The binder covers a patch of a bacterial FMN-binding domain-containing protein where strands and neighboring loops present a tryptophan, a leucine, exposed backbone and several charged side chains.

Target sequence: MSLFRIVRATTFLTLLLMGVAPVGRATTVYQEPEDFIREVFGSPAVRSGRLWIDKDLQPEVRRILGHDLSVLRIRYWSQAGRTAWILEEIGKDQPITAGIVINDTKIEQIKVLIFRETRGWEIRYPFFTDQFSGAGLEQNYDLSQHIDGISGATLSVNAMVKLARLALLFHRHSQIRERK

Starting binder, a 66-residue minibinder: DEDELIDFFDDMFPSKGPAGVDPDDLAESLTERVANDDDLSDDEERLARRIIRQRLRRMRRRRRRQ

The two are predicted to dock like this:
């Protein structure tokens, strides 16, 4: 069972069952999610866990995303309190897949792994992604740092900000549940 | 883990459910989330669907007894 299969859940299955072939779209895989996790943690001492999206967490997710998550649980990877998340959110019409590393309650890095649109690719460059480093999640669910947008890429920027906030939220919950 | 799955559904289907939650809508929503979750094994999916059916039948029986 591959890591990539987890992040493509029911969308792929629904398309296959309906007999719909994807219309020619500009999908670019900058890094496979499995390779990102290996890069982040090095050798295989990483532990995987699952964060259940229960009745208490779903409203917080809705506050950040503007919609519920459609899965039961999210897989994550951890080592010594550092966690990694492979998350997706629709930019304009297609999902952006990002890898996000949280350490000590703050974003260590955010990286675009898969981009599926013809515009907004600039969100993968360091001038944008470096702005997330060191950001935490405030009590009102905003990032603790300002993120300058990119002209012509507003929807992709918004998706990345949502994913950053979501990963910080998930990290918080995962660490609380692991201590229990 | 099957124990974690059982615990999750026990939390989602409280024995004294909050007012305003339609059991049929809850079961439908959870069934869709089970179908959308690519991380479930075949056994976990079967168990999840069985739990949803059992909880829905239990809630429907309570409504008939009133």
């Amino acid at each position: 069972m591959s890591l990539f299969r987890i992040v493509r859940a029911t969308t792929f299955l629904t398309l296959l069952l309906m007999g719909v072939a994807p219309v020619g779209r500009a999908t670019t895989v900058y890094q496979e999610p499995e390779d990102f996790i290996r890069e982040v943690f090095g050798s295989p001492a990483v532990r995987s866990g699952r964060l259940w999206i229960d009745k208490d967490l779903q409203p917080e997710v809705r506050r950040i995303l503007g919609h519920d998550l459609s899965v039961l649980r999210i897989r994550y990877w951890s080592q010594a309190g550092r966690t990694a998340w492979i998350l997706e959110e629709i930019g304009k019409d297609q999902p952006i897949t990002a890898g996000i590393v949280i350490n000590d309650t703050k974003i260590e890095q955010i990286k675009v792994l898969i981009f599926r649109e013809t515009r907004g690719w600039e969100i993968r460059y360091p001038f944008f992604t470096d702005q997330f480093s060191g950001a935490g999640l405030e009590q009102n669910y905003d990032l603790s740092q300002h993120i300058d947008g990119i002209s012509g890429a507003t929807l992709s920027v918004n998706a990345m900000v949502k994913l950053a906030r979501l990963a910080l939220l998930f990290h918080r919950h995962s660490q609380i549940r692991e201590r229990k | 883990d099957e124990d974690e799955l059982i615990d999750f559904f026990d939390d989602m289907f409280p024995s004294k459910g909050p007012a305003g939650v339609d059991p049929d809508d809850l079961a439908e929503s959870l069934t869709e989330r089970v179908a959308n979750d690519d991380d479930l094994s075949d056994d976990e999916e079967r168990l999840a669907r069985r739990i949803i059916r059992q909880r829905l039948r239990r809630m429907r029986r309570r409504r008939r007894r009133q």

The structures and effects described here are a model's predictions, plausible but untested by experiment. Binder helix 1 lies against target W52, D54 and K55, helix 2 follows target S70 to L72, and the next loop and helix 3 face target R50 and R73. Each candidate is made from, and compared with, the running best. Replacements are always in the binder.

The first candidate combines D39Q and E44I. Loop residue D39 forms salt bridges with target R50 and R73, while E44 in helix 3 pairs with R73. This candidate is a far poorer predicted binder, with no reliable placement on the target. Both replacements remove a negative charge, probably leaving the arginines without partners.

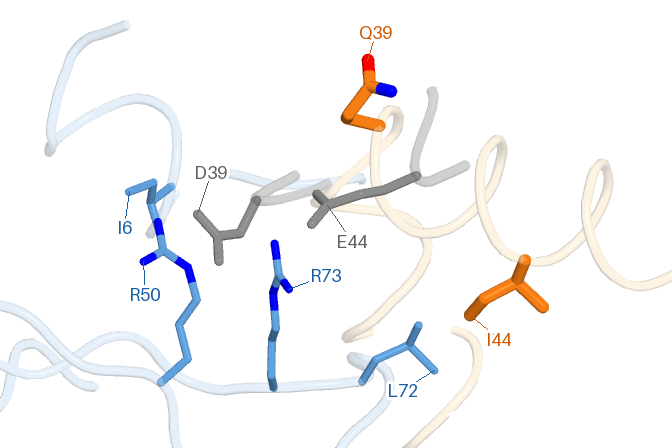
D39Q and E44I near target R50, L72 and R73, with old side chains gray, new ones orange and target residues blue. Each close-up shows one of several predicted models, with close polar atoms joined by dashes; the text counts only contacts that most of the models share.

Next come S15A, at a helix 1 position with no lasting target contact, and V34A, where the helix 2 valine rests on target L72. The pair is predicted to strengthen binding and becomes the running best. A34 still touches L72, while binder L40 gains contact with target R73 and binder D37 stops packing against L72. A smaller residue may let the neighboring loop settle differently, and alanine also suits helices, so either replacement could contribute.

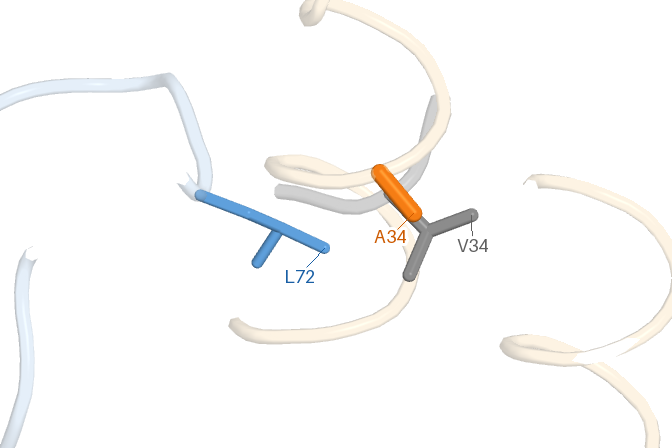
V34A beside target L72.

E4D, D11E and A34G are tried together. Binder E4 lies against target W52, D11 pairs with target K55 close to the like-charged D54, and A34 meets L72. The result is expected to be a much weaker binder, and its position is uncertain. Aspartate may fall short of W52 and glycine may loosen helix 2, but these effects cannot be separated.

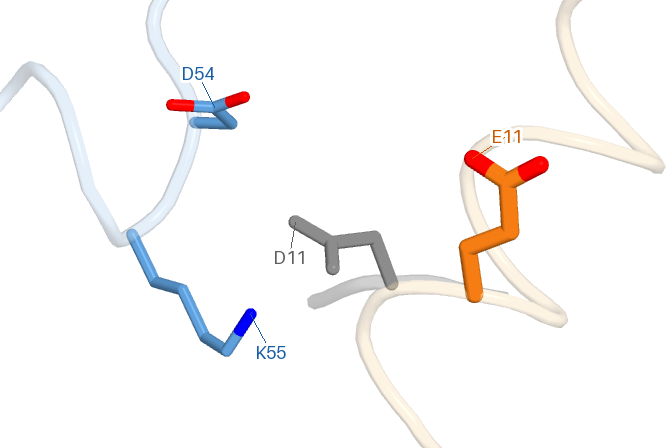
D11E with target D54 and K55.

Another candidate carries D11R, M12Q and R33H. D11 pairs with target K55, and M12 packs against D54 and K55. R33, in helix 2, hydrogen-bonds to the backbone of target I53 and V71 and lies along S70 to L72. The combination is predicted to diminish binding sharply, leaving no dependable pose. Histidine plausibly lacks the reach to bridge those backbone sites as arginine does.

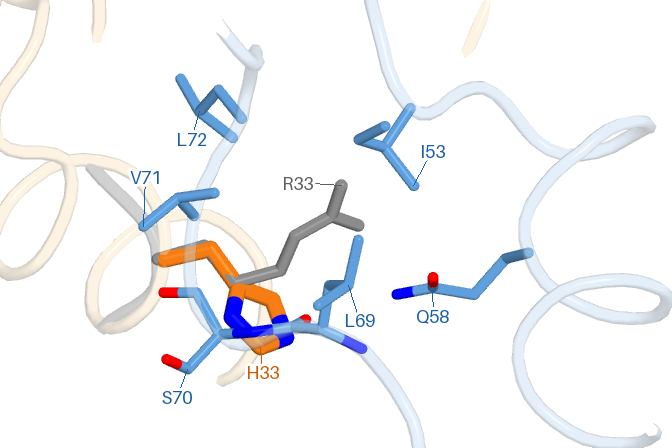
R33H among target I53, S70, V71 and L72.

D11N and E44V alter the acids that pair with target K55 and R73, respectively. This is a much poorer predicted binder, which the model cannot place with confidence. Both salt bridges become impossible, and valine is also less suited to a helix than glutamate.

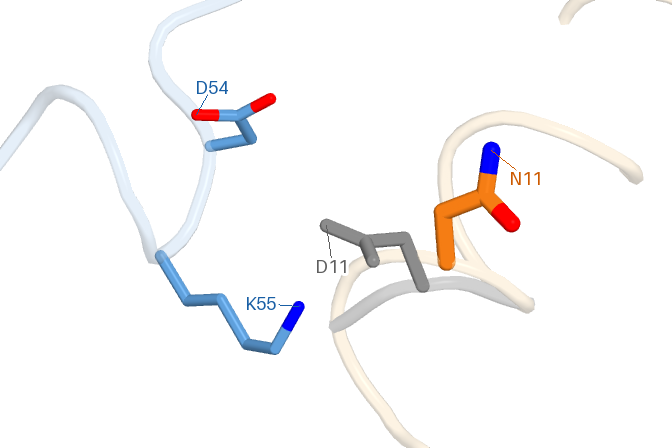
D11N next to target D54 and K55.

E4D now accompanies F8K in helix 1. E4 touches target W52, and the F8 ring sits among W52, D54 and L72. These replacements are predicted to weaken binding greatly, and no convincing complex emerges. Putting a charge where an aromatic ring covers greasy side chains is a likely cause, though E4D may share responsibility.

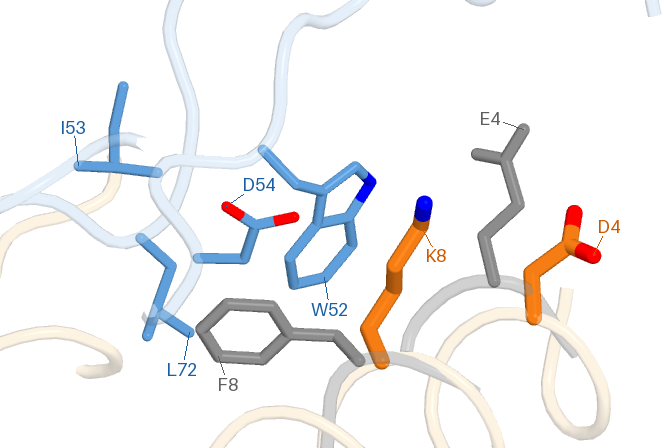
F8K and E4D with target W52, I53, D54 and L72.

E4F and L5G change adjacent helix 1 residues that both lean on target W52. The candidate is expected to be a far weaker binder, without a settled pose. Glycine removes leucine's packing surface and tends to fray helices, which the added ring may be unable to offset.

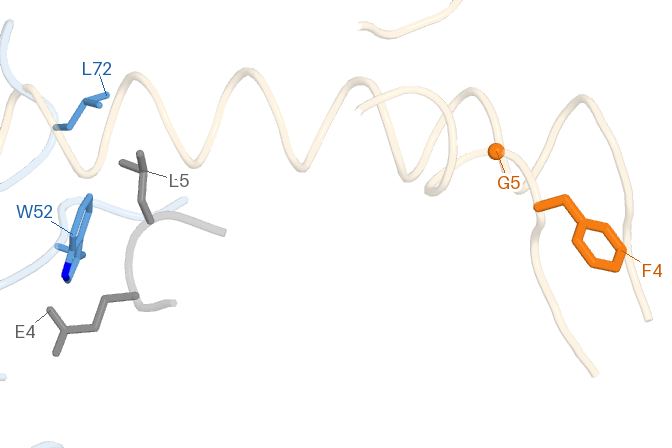
E4F and L5G near target W52 and L72.

M12E and P18A follow, also in helix 1. M12 packs against target D54 and K55, whereas P18 has no steady contact. Together they are predicted to boost binding, and both are carried forward. E12 keeps the packing and adds a hydrogen bond to the K55 backbone. Binder F8 gains target I53, and D11 trades its K55 salt bridge for a hydrogen bond through its own backbone, no longer crowding D54. The new bonds may help, as may removing a helix-breaking proline.

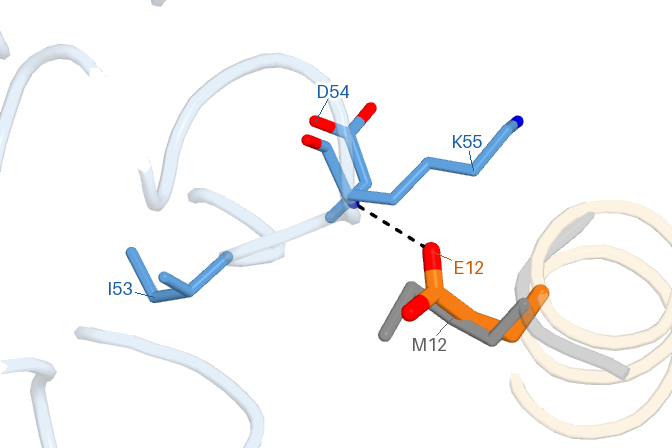
M12E beside target I53, D54 and K55.

L5S is paired with R33K. L5 covers target W52, and R33 holds the backbone of target I53 and V71. The outcome is a far poorer predicted binder with no trustworthy placement. Serine offers little nonpolar surface, and lysine, though positive, lacks arginine's broad, forked hydrogen-bonding group. Either loss could matter.

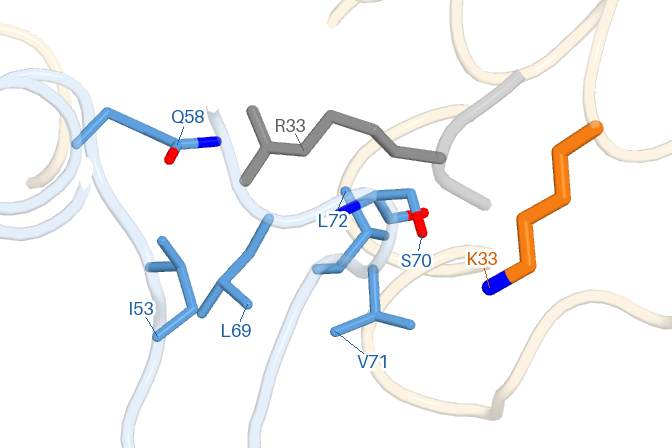
R33K with target I53, S70, V71 and L72.

L5M and A34I place different hydrophobic side chains where leucine meets target W52 and alanine meets target L72. This candidate is expected to be a weaker binder. Both contacts persist and binder N36 packs against target S70, but F8 loses target I53. The bulkier isoleucine may shift the helices, or flexible methionine may fit less snugly.

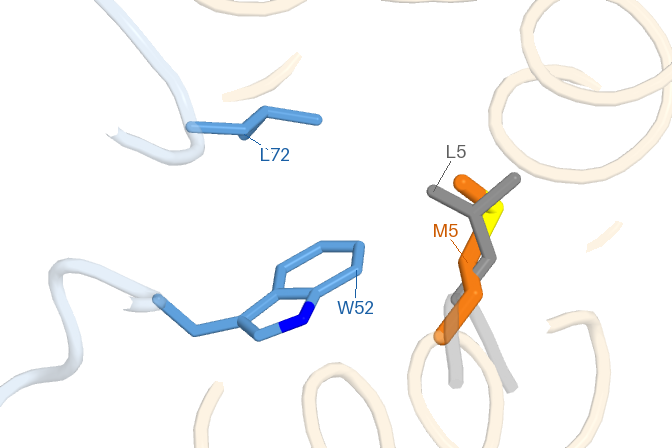
L5M near target W52 and L72.

D11R, P14K and K16Y all fall in helix 1. D11 hydrogen-bonds through its backbone to target K55, while P14 and K16 make no regular contact. The result is a better predicted binder and takes over as the running best. R11 and K14 stay clear of the target, but Y16 and A15 now pack against K55 as E12 stops doing so, and binder F9 reaches target L72. Losing another proline may steady the helix, and tyrosine suits lysine's long hydrocarbon stem. D11R also appeared in a much poorer predicted binder, so its effect probably depends on its companions.

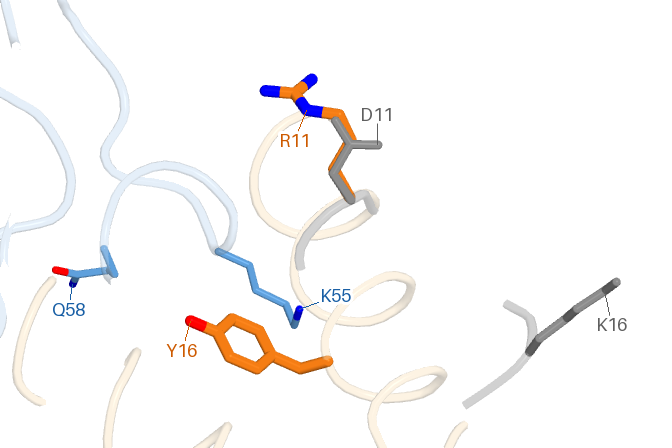
D11R and K16Y with target K55 and Q58.

E32R and R58E reverse charges in helices 2 and 3. E32 only grazes target S70, and R58 is away from the target. Predicted binding is essentially unchanged, so the running best stays. Neither new residue makes a lasting contact, which likely explains the tolerance.

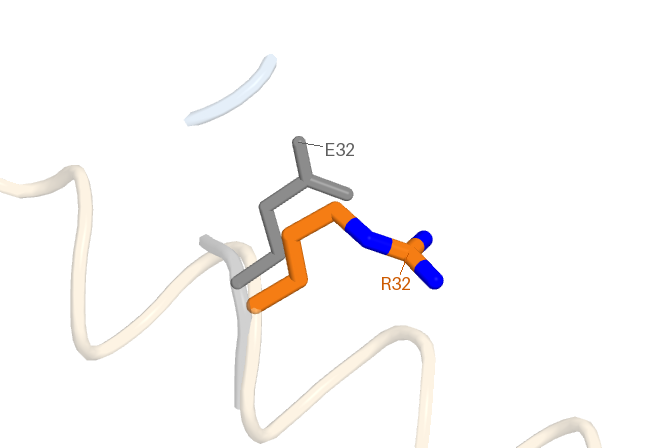
E32R, with no target residue near enough to draw.

D7A changes a helix 1 residue with no steady contact, and A34V restores valine where alanine touches target L72. The pair is predicted to diminish binding. V34 still meets L72 and binder N36 packs against target S70, but L40 loses the R73 contact it gained when alanine arrived. This suggests that bulk at position 34 disturbs the following loop.

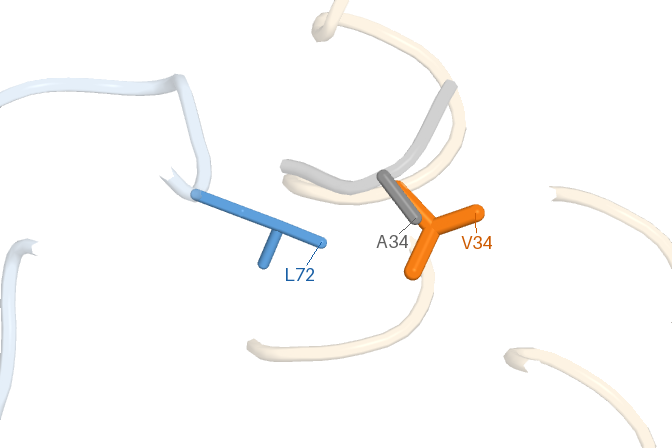
A34V against target L72.

D7A returns alongside I6V and A19D in helix 1. I6 and D7 have no persistent contacts, and A19 just brushes target K55. The candidate is expected to bind about equally well and is not kept. D19 packs against K55 and forms a salt bridge, perhaps worth little because water competes for exposed charges. With D7A tolerated here, A34V looks the likelier cause of the preceding decline.

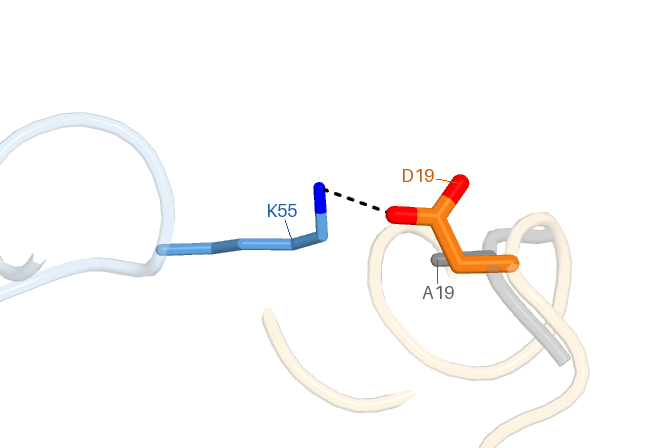
A19D beside target K55.

S29D in helix 2 and R64A in helix 3 replace residues that make no steady target contact. They are predicted to leave binding much as it is, and are not carried forward. The new side chains also stay off the target.

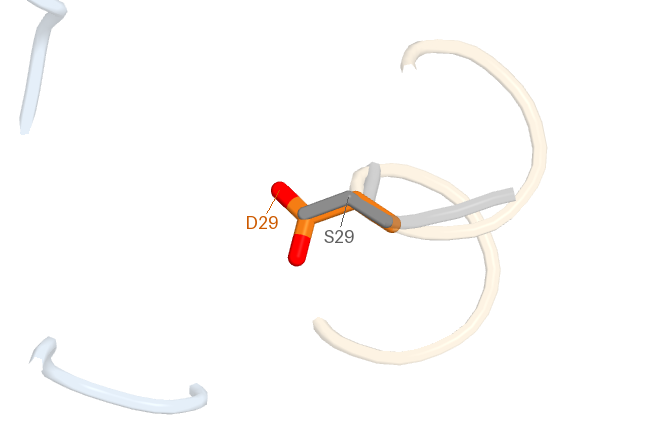
S29D, with no target residue within drawing range.

The best design overall carries D11R, M12E, P14K, S15A, K16Y, P18A and V34A. It is a far better predicted binder than the start, with a confidently modelled interface.

Final sequence: DEDELIDFFDREFKAYGAAGVDPDDLAESLTERAANDDDLSDDEERLARRIIRQRLRRMRRRRRRQ

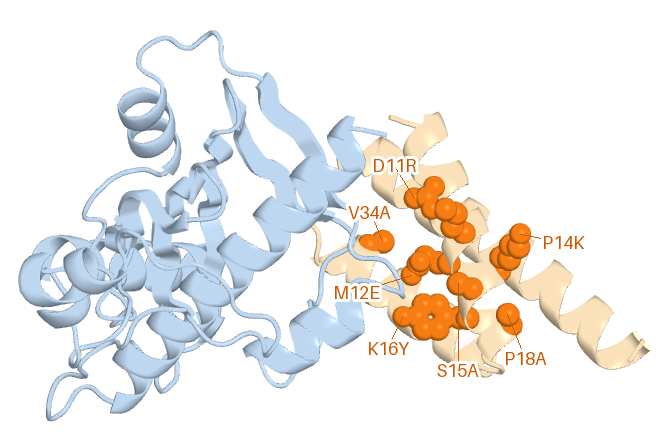
The final complex, with the target pale blue, the binder pale orange and side chains that differ from the start as orange spheres.

Because replacements came in groups, the preferences at single positions remain inferences. The predictions favor hydrophobic cover for target W52 and L72, supplied by binder L5, F8, F9 and L40, with E4 alongside the tryptophan and a small alanine at position 34. They favor arginine at binder position 33, which joins N36 and D37 in hydrogen-bonding to exposed target backbone, and acids at 39 and 44 facing target R50 and R73. Around target K55, they favor a backbone hydrogen bond from E12 and packing from A15 and Y16, on a helix free of prolines at 14 and 18.

The changes to avoid, by these predictions, are neutralizing the acids at 39 and 44, shortening E4 or R33, putting small or charged residues at 5 or 8, and placing glycine or branched side chains at 34. Changing charges at the fringe or away from the interface appears to offer little.